# Minibinder variants against a Bacteroidota thiamine biosynthesis protein

Target, a thiamine biosynthesis protein from Bacteroidota (possibly a single domain): MITVNVNNQNHFFSQPVGLLELLEHLDVENSGIAVAINNQVISKTLWSETVLENGSQVLIIQAAQGG

Starting design, an 82-residue helical minibinder: MSPAEQFEVDLKFLRDMLGNNIPVGRLTISQLRRLMESTARLVARFRQEGDLEIAETFAADFREYRARFNELVAAGVGEDDQ

The two are predicted to dock like this:
């Protein structure tokens, strides 16, 4: 079981979760957003390859002009 | 504060402020100054990382905040005015 913090809320998963899977689970629109994991910005081209580990701190920020 | 700590503060501030969807015309000078500072640092970090598309998206936000800030300054609005 892993714990992932997303925007100050803990989420629990029975197995490691991919970043894209997390975004789909949270129903997050993926245009105009910035994603950082442990204060490291994750380029959109790397989202499909990114797997979240236990204790990951994820910040998701929607640009106002993202629309 | 280290650059990494400042970036974390900026990210959390922007997440909270942008999540509230406050129209630019309702933002105070203090909010605009803070948004400009945080957004500018975020854009610089995205450009440094090569994330140019998202950098330009937030740069557009920065320019809108700056334009509004300059309007308020030109109108004589101080930071204590809401």
């Amino acid at each position: 079981m892993i714990t992932v913090n997303v925007n100050n809320q803990n989420h629990f998963f029975s197995q490691p979760v991919g970043l894209l899977e997390l975004l789909e689970h949270l129903d997050v629109e993926n245009s105009g957003i910035a994603v950082a994991i442990n204060n490291q910005v994750i380029s959109k081209t790397l989202w499909s390859e990114t797997v979240l580990e236990n204790g990951s701190q994820v910040l998701i920020i929607q640009a106002a002009q993202g629309g | 504060m280290s650059p990494a700590e400042q970036f974390e503060v900026d990210l959390k501030f922007l997440r909270d402020m942008l999540g509230n969807n406050i129209p630019v015309g309702r933002l105070t000078i203090s909010q605009l100054r803070r948004l400009m500072e945080s957004t500018a640092r975020l854009v610089a970090r995205f450009r440094q990382e090569g994330d140019l598309e998202i950098a330009e998206t937030f740069a557009a936000d920065f320019r809108e905040y700056r334009a509004r800030f300059n309007e308020l300054v030109a109108a004589g609005v101080g930071e204590d005015d809401q």

The site centred on hydrophobic strand residues of the target, Ala34, Leu59 and Ile61. Flanking them were a loop carrying Asn39, Val41 and Ser43, and the C-terminal stretch from Gln62 to Gly66. All structures and binding effects below were computed rather than measured, so however plausible, they remain predictions.

## The binder's tail, helix 1 and the following loop

Round 1, E79D: no predicted change in binding. Neither glutamate nor the shorter aspartate made lasting contact with the target from this position in the binder's tail. The starting design remained the baseline.

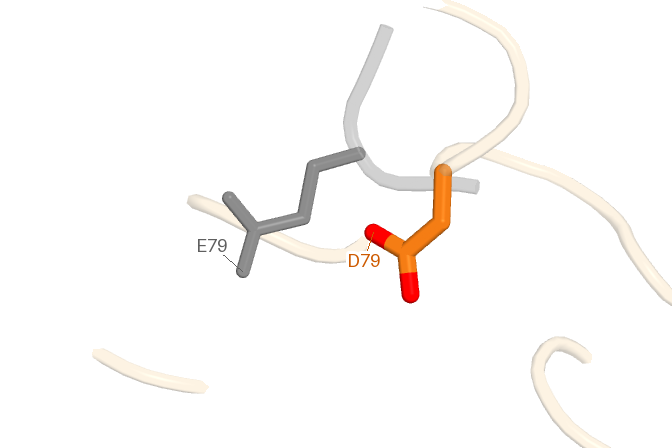
E79D, with the old binder overlaid on the new pose, the old side chain gray and the new orange; target residues, blue in close-ups, are too distant to appear. Each close-up shows one of several predicted models, with close polar atoms joined by dashes; some don't hold up in repeat predictions, and the text doesn't count them.

In round 2, the binding outlook for E8L was likely neutral. Binder Glu8 had lain against target Asn39 and hydrogen-bonded to it. Leucine kept the contact without the bond, suggesting that the bond contributed little. Glu8 stayed.

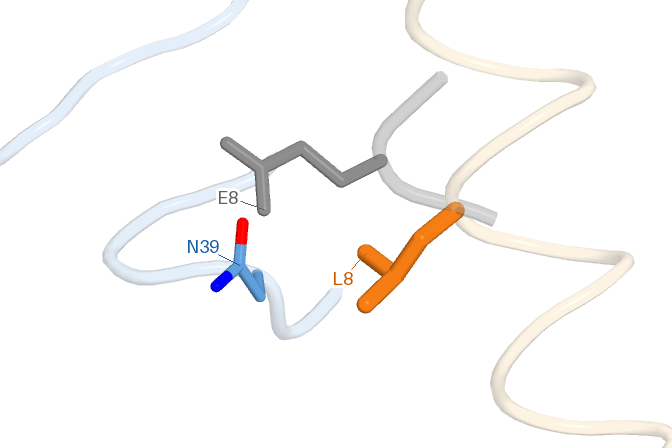
E8L beside target Asn39.

Relative to the baseline, R15T in round 3 made the predicted interaction neither stronger nor weaker. Threonine met target Asn7 and Leu59 just as arginine had, so length and positive charge seemed unnecessary here. The mutation was not kept.

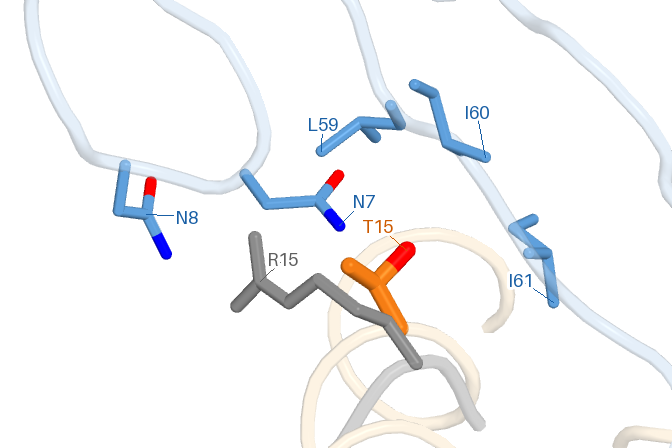
R15T with target Asn7, Asn8, Leu59, Ile60 and Ile61.

Round 4, R15A with N21R: a far better predicted binder, and the new baseline. Ala15 gave up target Asn7 but still rested on Leu59. In the binder's loop, Asn21 had lacked a steady partner, whereas the longer Arg21 hydrogen-bonded to the backbone of target Gln62. A small helix-favoring residue may have suited the strand surface while arginine added an anchor, but neither mutation was tested alone.

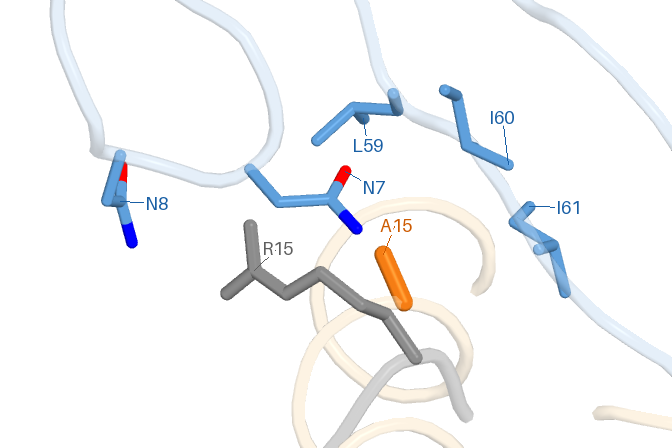
R15A with target Asn7, Asn8, Leu59, Ile60 and Ile61.

## Helix 3 over the target's strands

In round 5, the computed outlook for F58I with D61V was strongly negative. Binder Phe58 had covered target Ala34, Ile61, Gln62 and Ala63, of which isoleucine reached only Ile61. Binder Asp61 had lain against target Ala63 and Ala64 and hydrogen-bonded to the backbone of Ala64 and Gln65. Valine, whose side chain cannot form such bonds, merely grazed Ile61 and Gln62.

The binder also shifted. Its Phe7, Glu8 and Leu11 left target Val41, Asn39 and Ile61 respectively, while its Ala15 met target Asn7 and its Asp16 bonded to target Asn8. The loss could not be assigned to either mutation, and both were dropped.

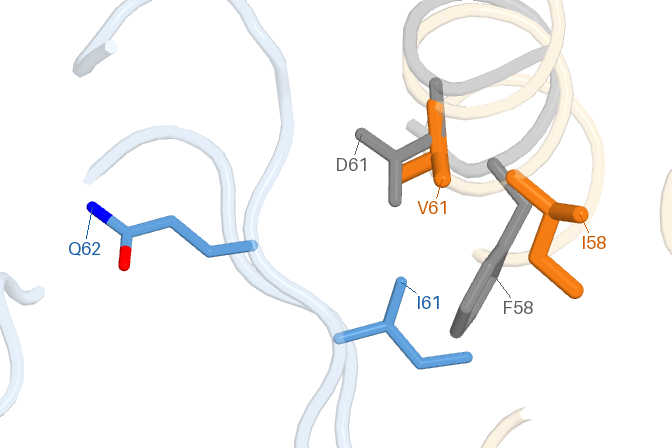
F58I and D61V near target Ile61 and Gln62, with the old binder overlaid on the new pose.

Relative to the baseline, F58M in round 6 made the predicted interaction far weaker. The variant could not be placed reliably on the target, leaving no new contacts to interpret. Flexible methionine probably could not replace the broad, flat ring that spanned target Ala34 and Ile61 through Ala63. Phe58 was retained.

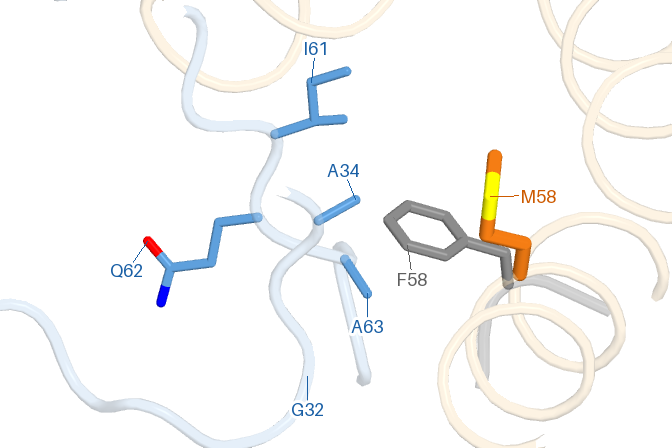
F58M overlaid on the earlier pose, with target Gly32, Ala34, Ile61, Gln62 and Ala63.

## The edges at target Val41 and Gln65

Round 7, E49L: a better predicted binder, carried forward. Glu49 in helix 2 had made no persistent contact, while leucine brushed target Val41. Binder Arg21 also gained a hydrogen bond to the backbone of target Ala64. A nonpolar neighbour plausibly suited valine better than a carboxylate did, though so light a touch may not explain the whole gain.

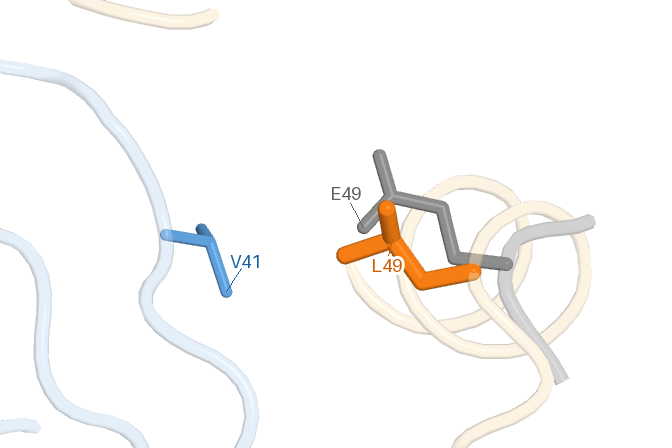
E49L beside target Val41.

In round 8, the binding outlook for E64M was likely neutral, and the baseline stood. Binder Glu64's hydrogen bond to target Gln65 gave way to methionine resting against the same residue, apparently an even trade.

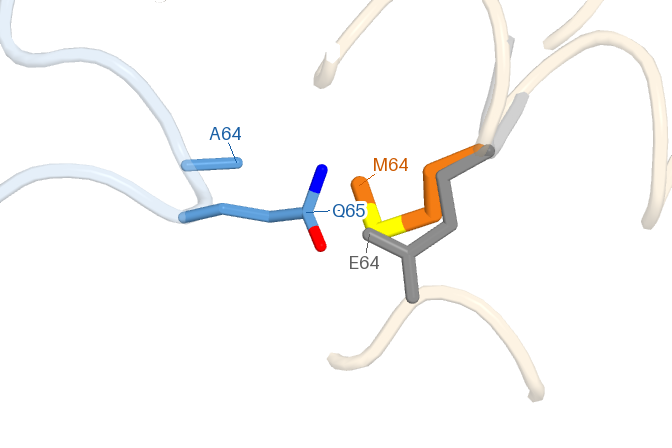
E64M with target Ala64 and Gln65.

## Hydrophobic faces of the helices

Relative to the baseline, L11M with A15R in round 9 made the modelled interaction far weaker. Binder Leu11 had bridged target Asn39, Val41 and Ile61; methionine kept only Ile61. Arg15 added target Asn7 and Ile61 to alanine's Leu59 contact, but binder Arg21 lost its bond to target Ala64. Poorer fit at position 11, crowding at position 15, or both could have been responsible. Neither mutation was kept.

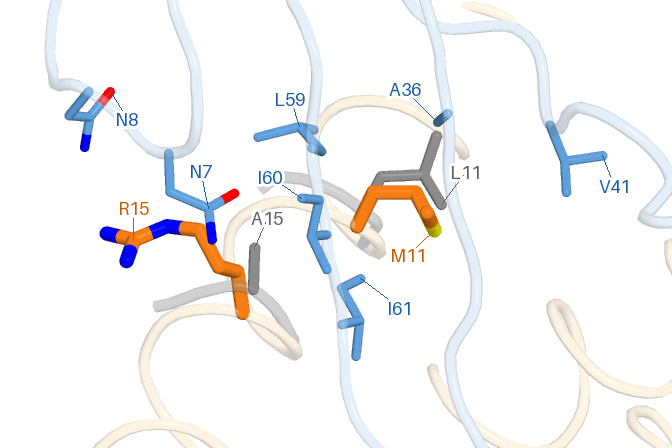
L11M and A15R among target residues including Asn7, Val41, Leu59 and Ile61.

Round 10, I54S: no change in predicted binding, so Ile54 stayed. Isoleucine had sat against target Gly32 and Ile33, whereas serine only skimmed Lys44. Binder Leu11 lost target Ile61, and binder Phe58 lost Gln62. New contacts may have compensated: binder Leu49 settled onto target Val41, Thr57 met target Gly32, and Asp51 bonded to the backbone of target Lys44.

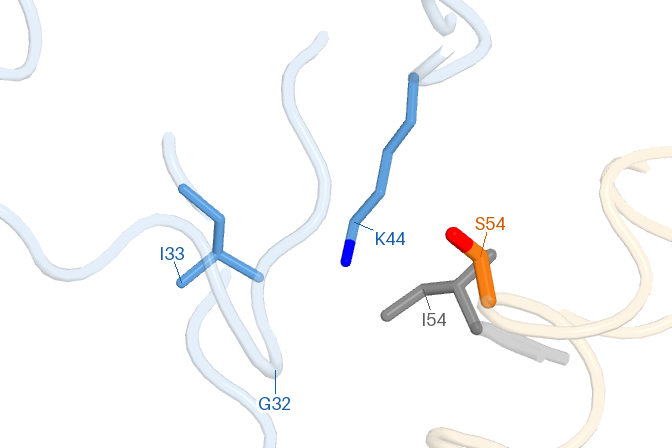
I54S with target Gly32, Ile33 and Lys44.

In round 11, the binding outlook for F46L was likely positive, and this variant became the baseline. Binder Phe46 had pressed against target Ala34 and Val41, which leucine hardly reached. However, binder Arg45 and Leu49 now closed onto Val41, and binder Asp51 hydrogen-bonded to the backbone of target Lys44. Removing the bulky ring may have let helix 2 and the next loop seat better.

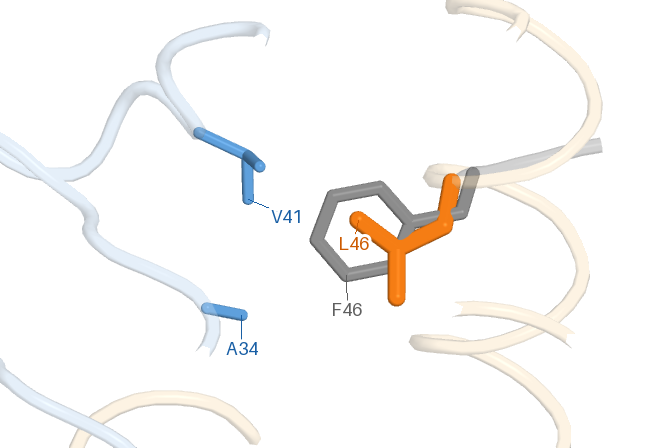
F46L with target Ala34 and Val41.

Relative to that baseline, L46P in round 12 made the predicted interaction far weaker and was discarded. Leucine had touched target Ala34 and Val41 only lightly, yet proline left no dependable model of the complex. Proline lacks a backbone amide hydrogen and probably disrupted helix 2.

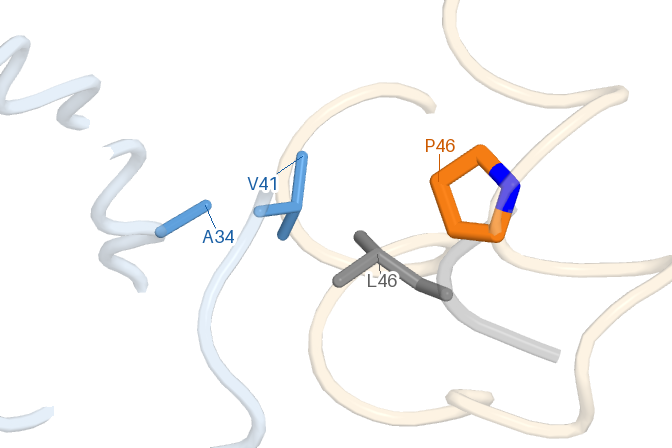
L46P with target Ala34 and Val41.

## The target's C-terminal stretch and neighbouring surface

Round 13, E64N: no expected change in binding, and Glu64 stayed. The shorter asparagine lost the hydrogen bond to target Gln65 and found no steady replacement, suggesting that the bond was dispensable.

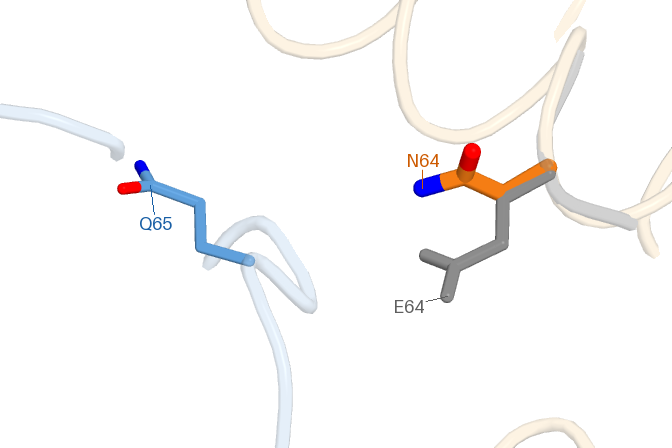
E64N near target Gln65.

In round 14, the binding outlook for L18Q was likely negative. Binder Leu18 had made only glancing contact with target Ile61 and Gln62. Glutamine lay against Gln62 and bonded to its backbone, and binder Leu42 reached Ile61. These added contacts did not explain the decline, though partly burying a polar amide may have carried a cost. Leu18 was retained.

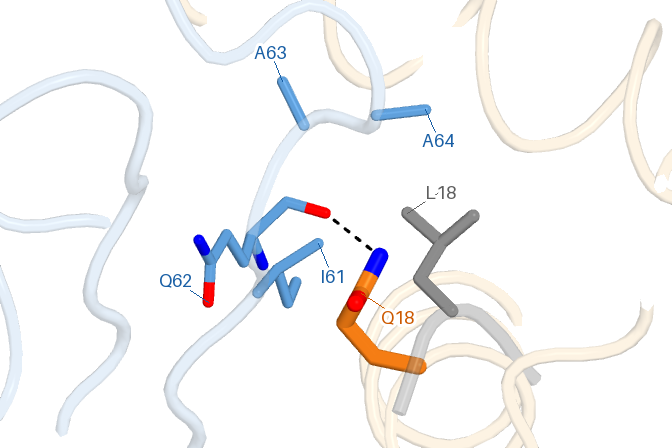
L18Q with target Ile61, Gln62, Ala63 and Ala64.

Relative to the baseline, F7M with L11A in round 15 made the computed interaction weaker, and both were set aside. Met7 preserved phenylalanine's contact with target Val41. Ala11 exchanged leucine's hold on target Asn39, Val41 and Ile61 for faint contact with Ala36, Leu59 and Ile61. Elsewhere, binder Glu8 bonded to target Asn39, and binder Lys12 and Leu42 met target Leu59 and Ile61 respectively. Lost bulk at position 11 seemed the likelier cause, but it was not isolated.

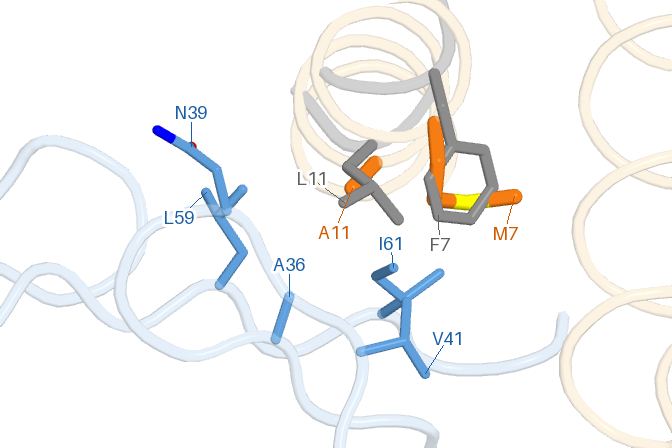
F7M and L11A with target Ala36, Asn39, Val41, Leu59 and Ile61.

Round 16, E64M on the updated baseline: again no predicted change in binding. Methionine leaned on target Gln65 in place of glutamate's hydrogen bond, as before, and was not adopted.

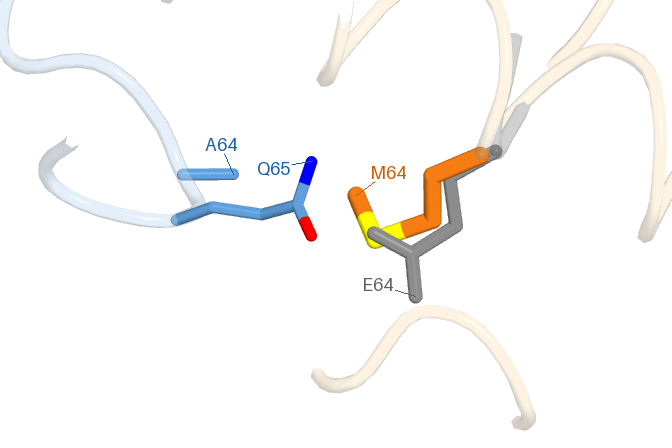
E64M beside target Ala64 and Gln65.

## The whole interface

The best design came from round 11 and carried R15A, N21R, F46L and E49L. It was predicted to bind far better than the start, with a confidently modelled interface.

Final design: MSPAEQFEVDLKFLADMLGNRIPVGRLTISQLRRLMESTARLVARLRQLGDLEIAETFAADFREYRARFNELVAAGVGEDDQ

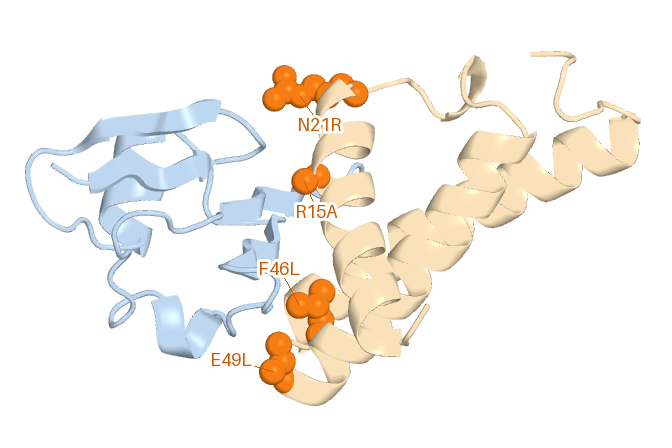
The final complex, with the target pale blue, the binder pale orange and side chains that differ from the start as orange spheres.

The predictions favored a hydrophobic centre over target Ala34, Val41 and Ile61, built from an aromatic ring at binder position 58 and leucine at 11, alongside Phe7 and Leu14. In helix 2, they preferred leucine to phenylalanine at 46 and to glutamate at 49, with binder Arg45 and Leu49 meeting target Val41. Small Ala15 against target Leu59 was favored together with Arg21, although that arginine was not among the final design's steady contacts.

At the rim, binder Asp61 bonded to the backbone of target Ala64 and Gln65, and binder Asp51 to target Ser43 and the Lys44 backbone, though neither was mutated alone. Binder positions 8, 54, 64 and 79 tolerated the substitutions tried. The predictions argued against losing the ring at 58, placing proline at 46 or making 18 polar. Less certainly, because the evidence came from paired mutations, they also argued against replacing Leu11 or Asp61, or restoring arginine at 15.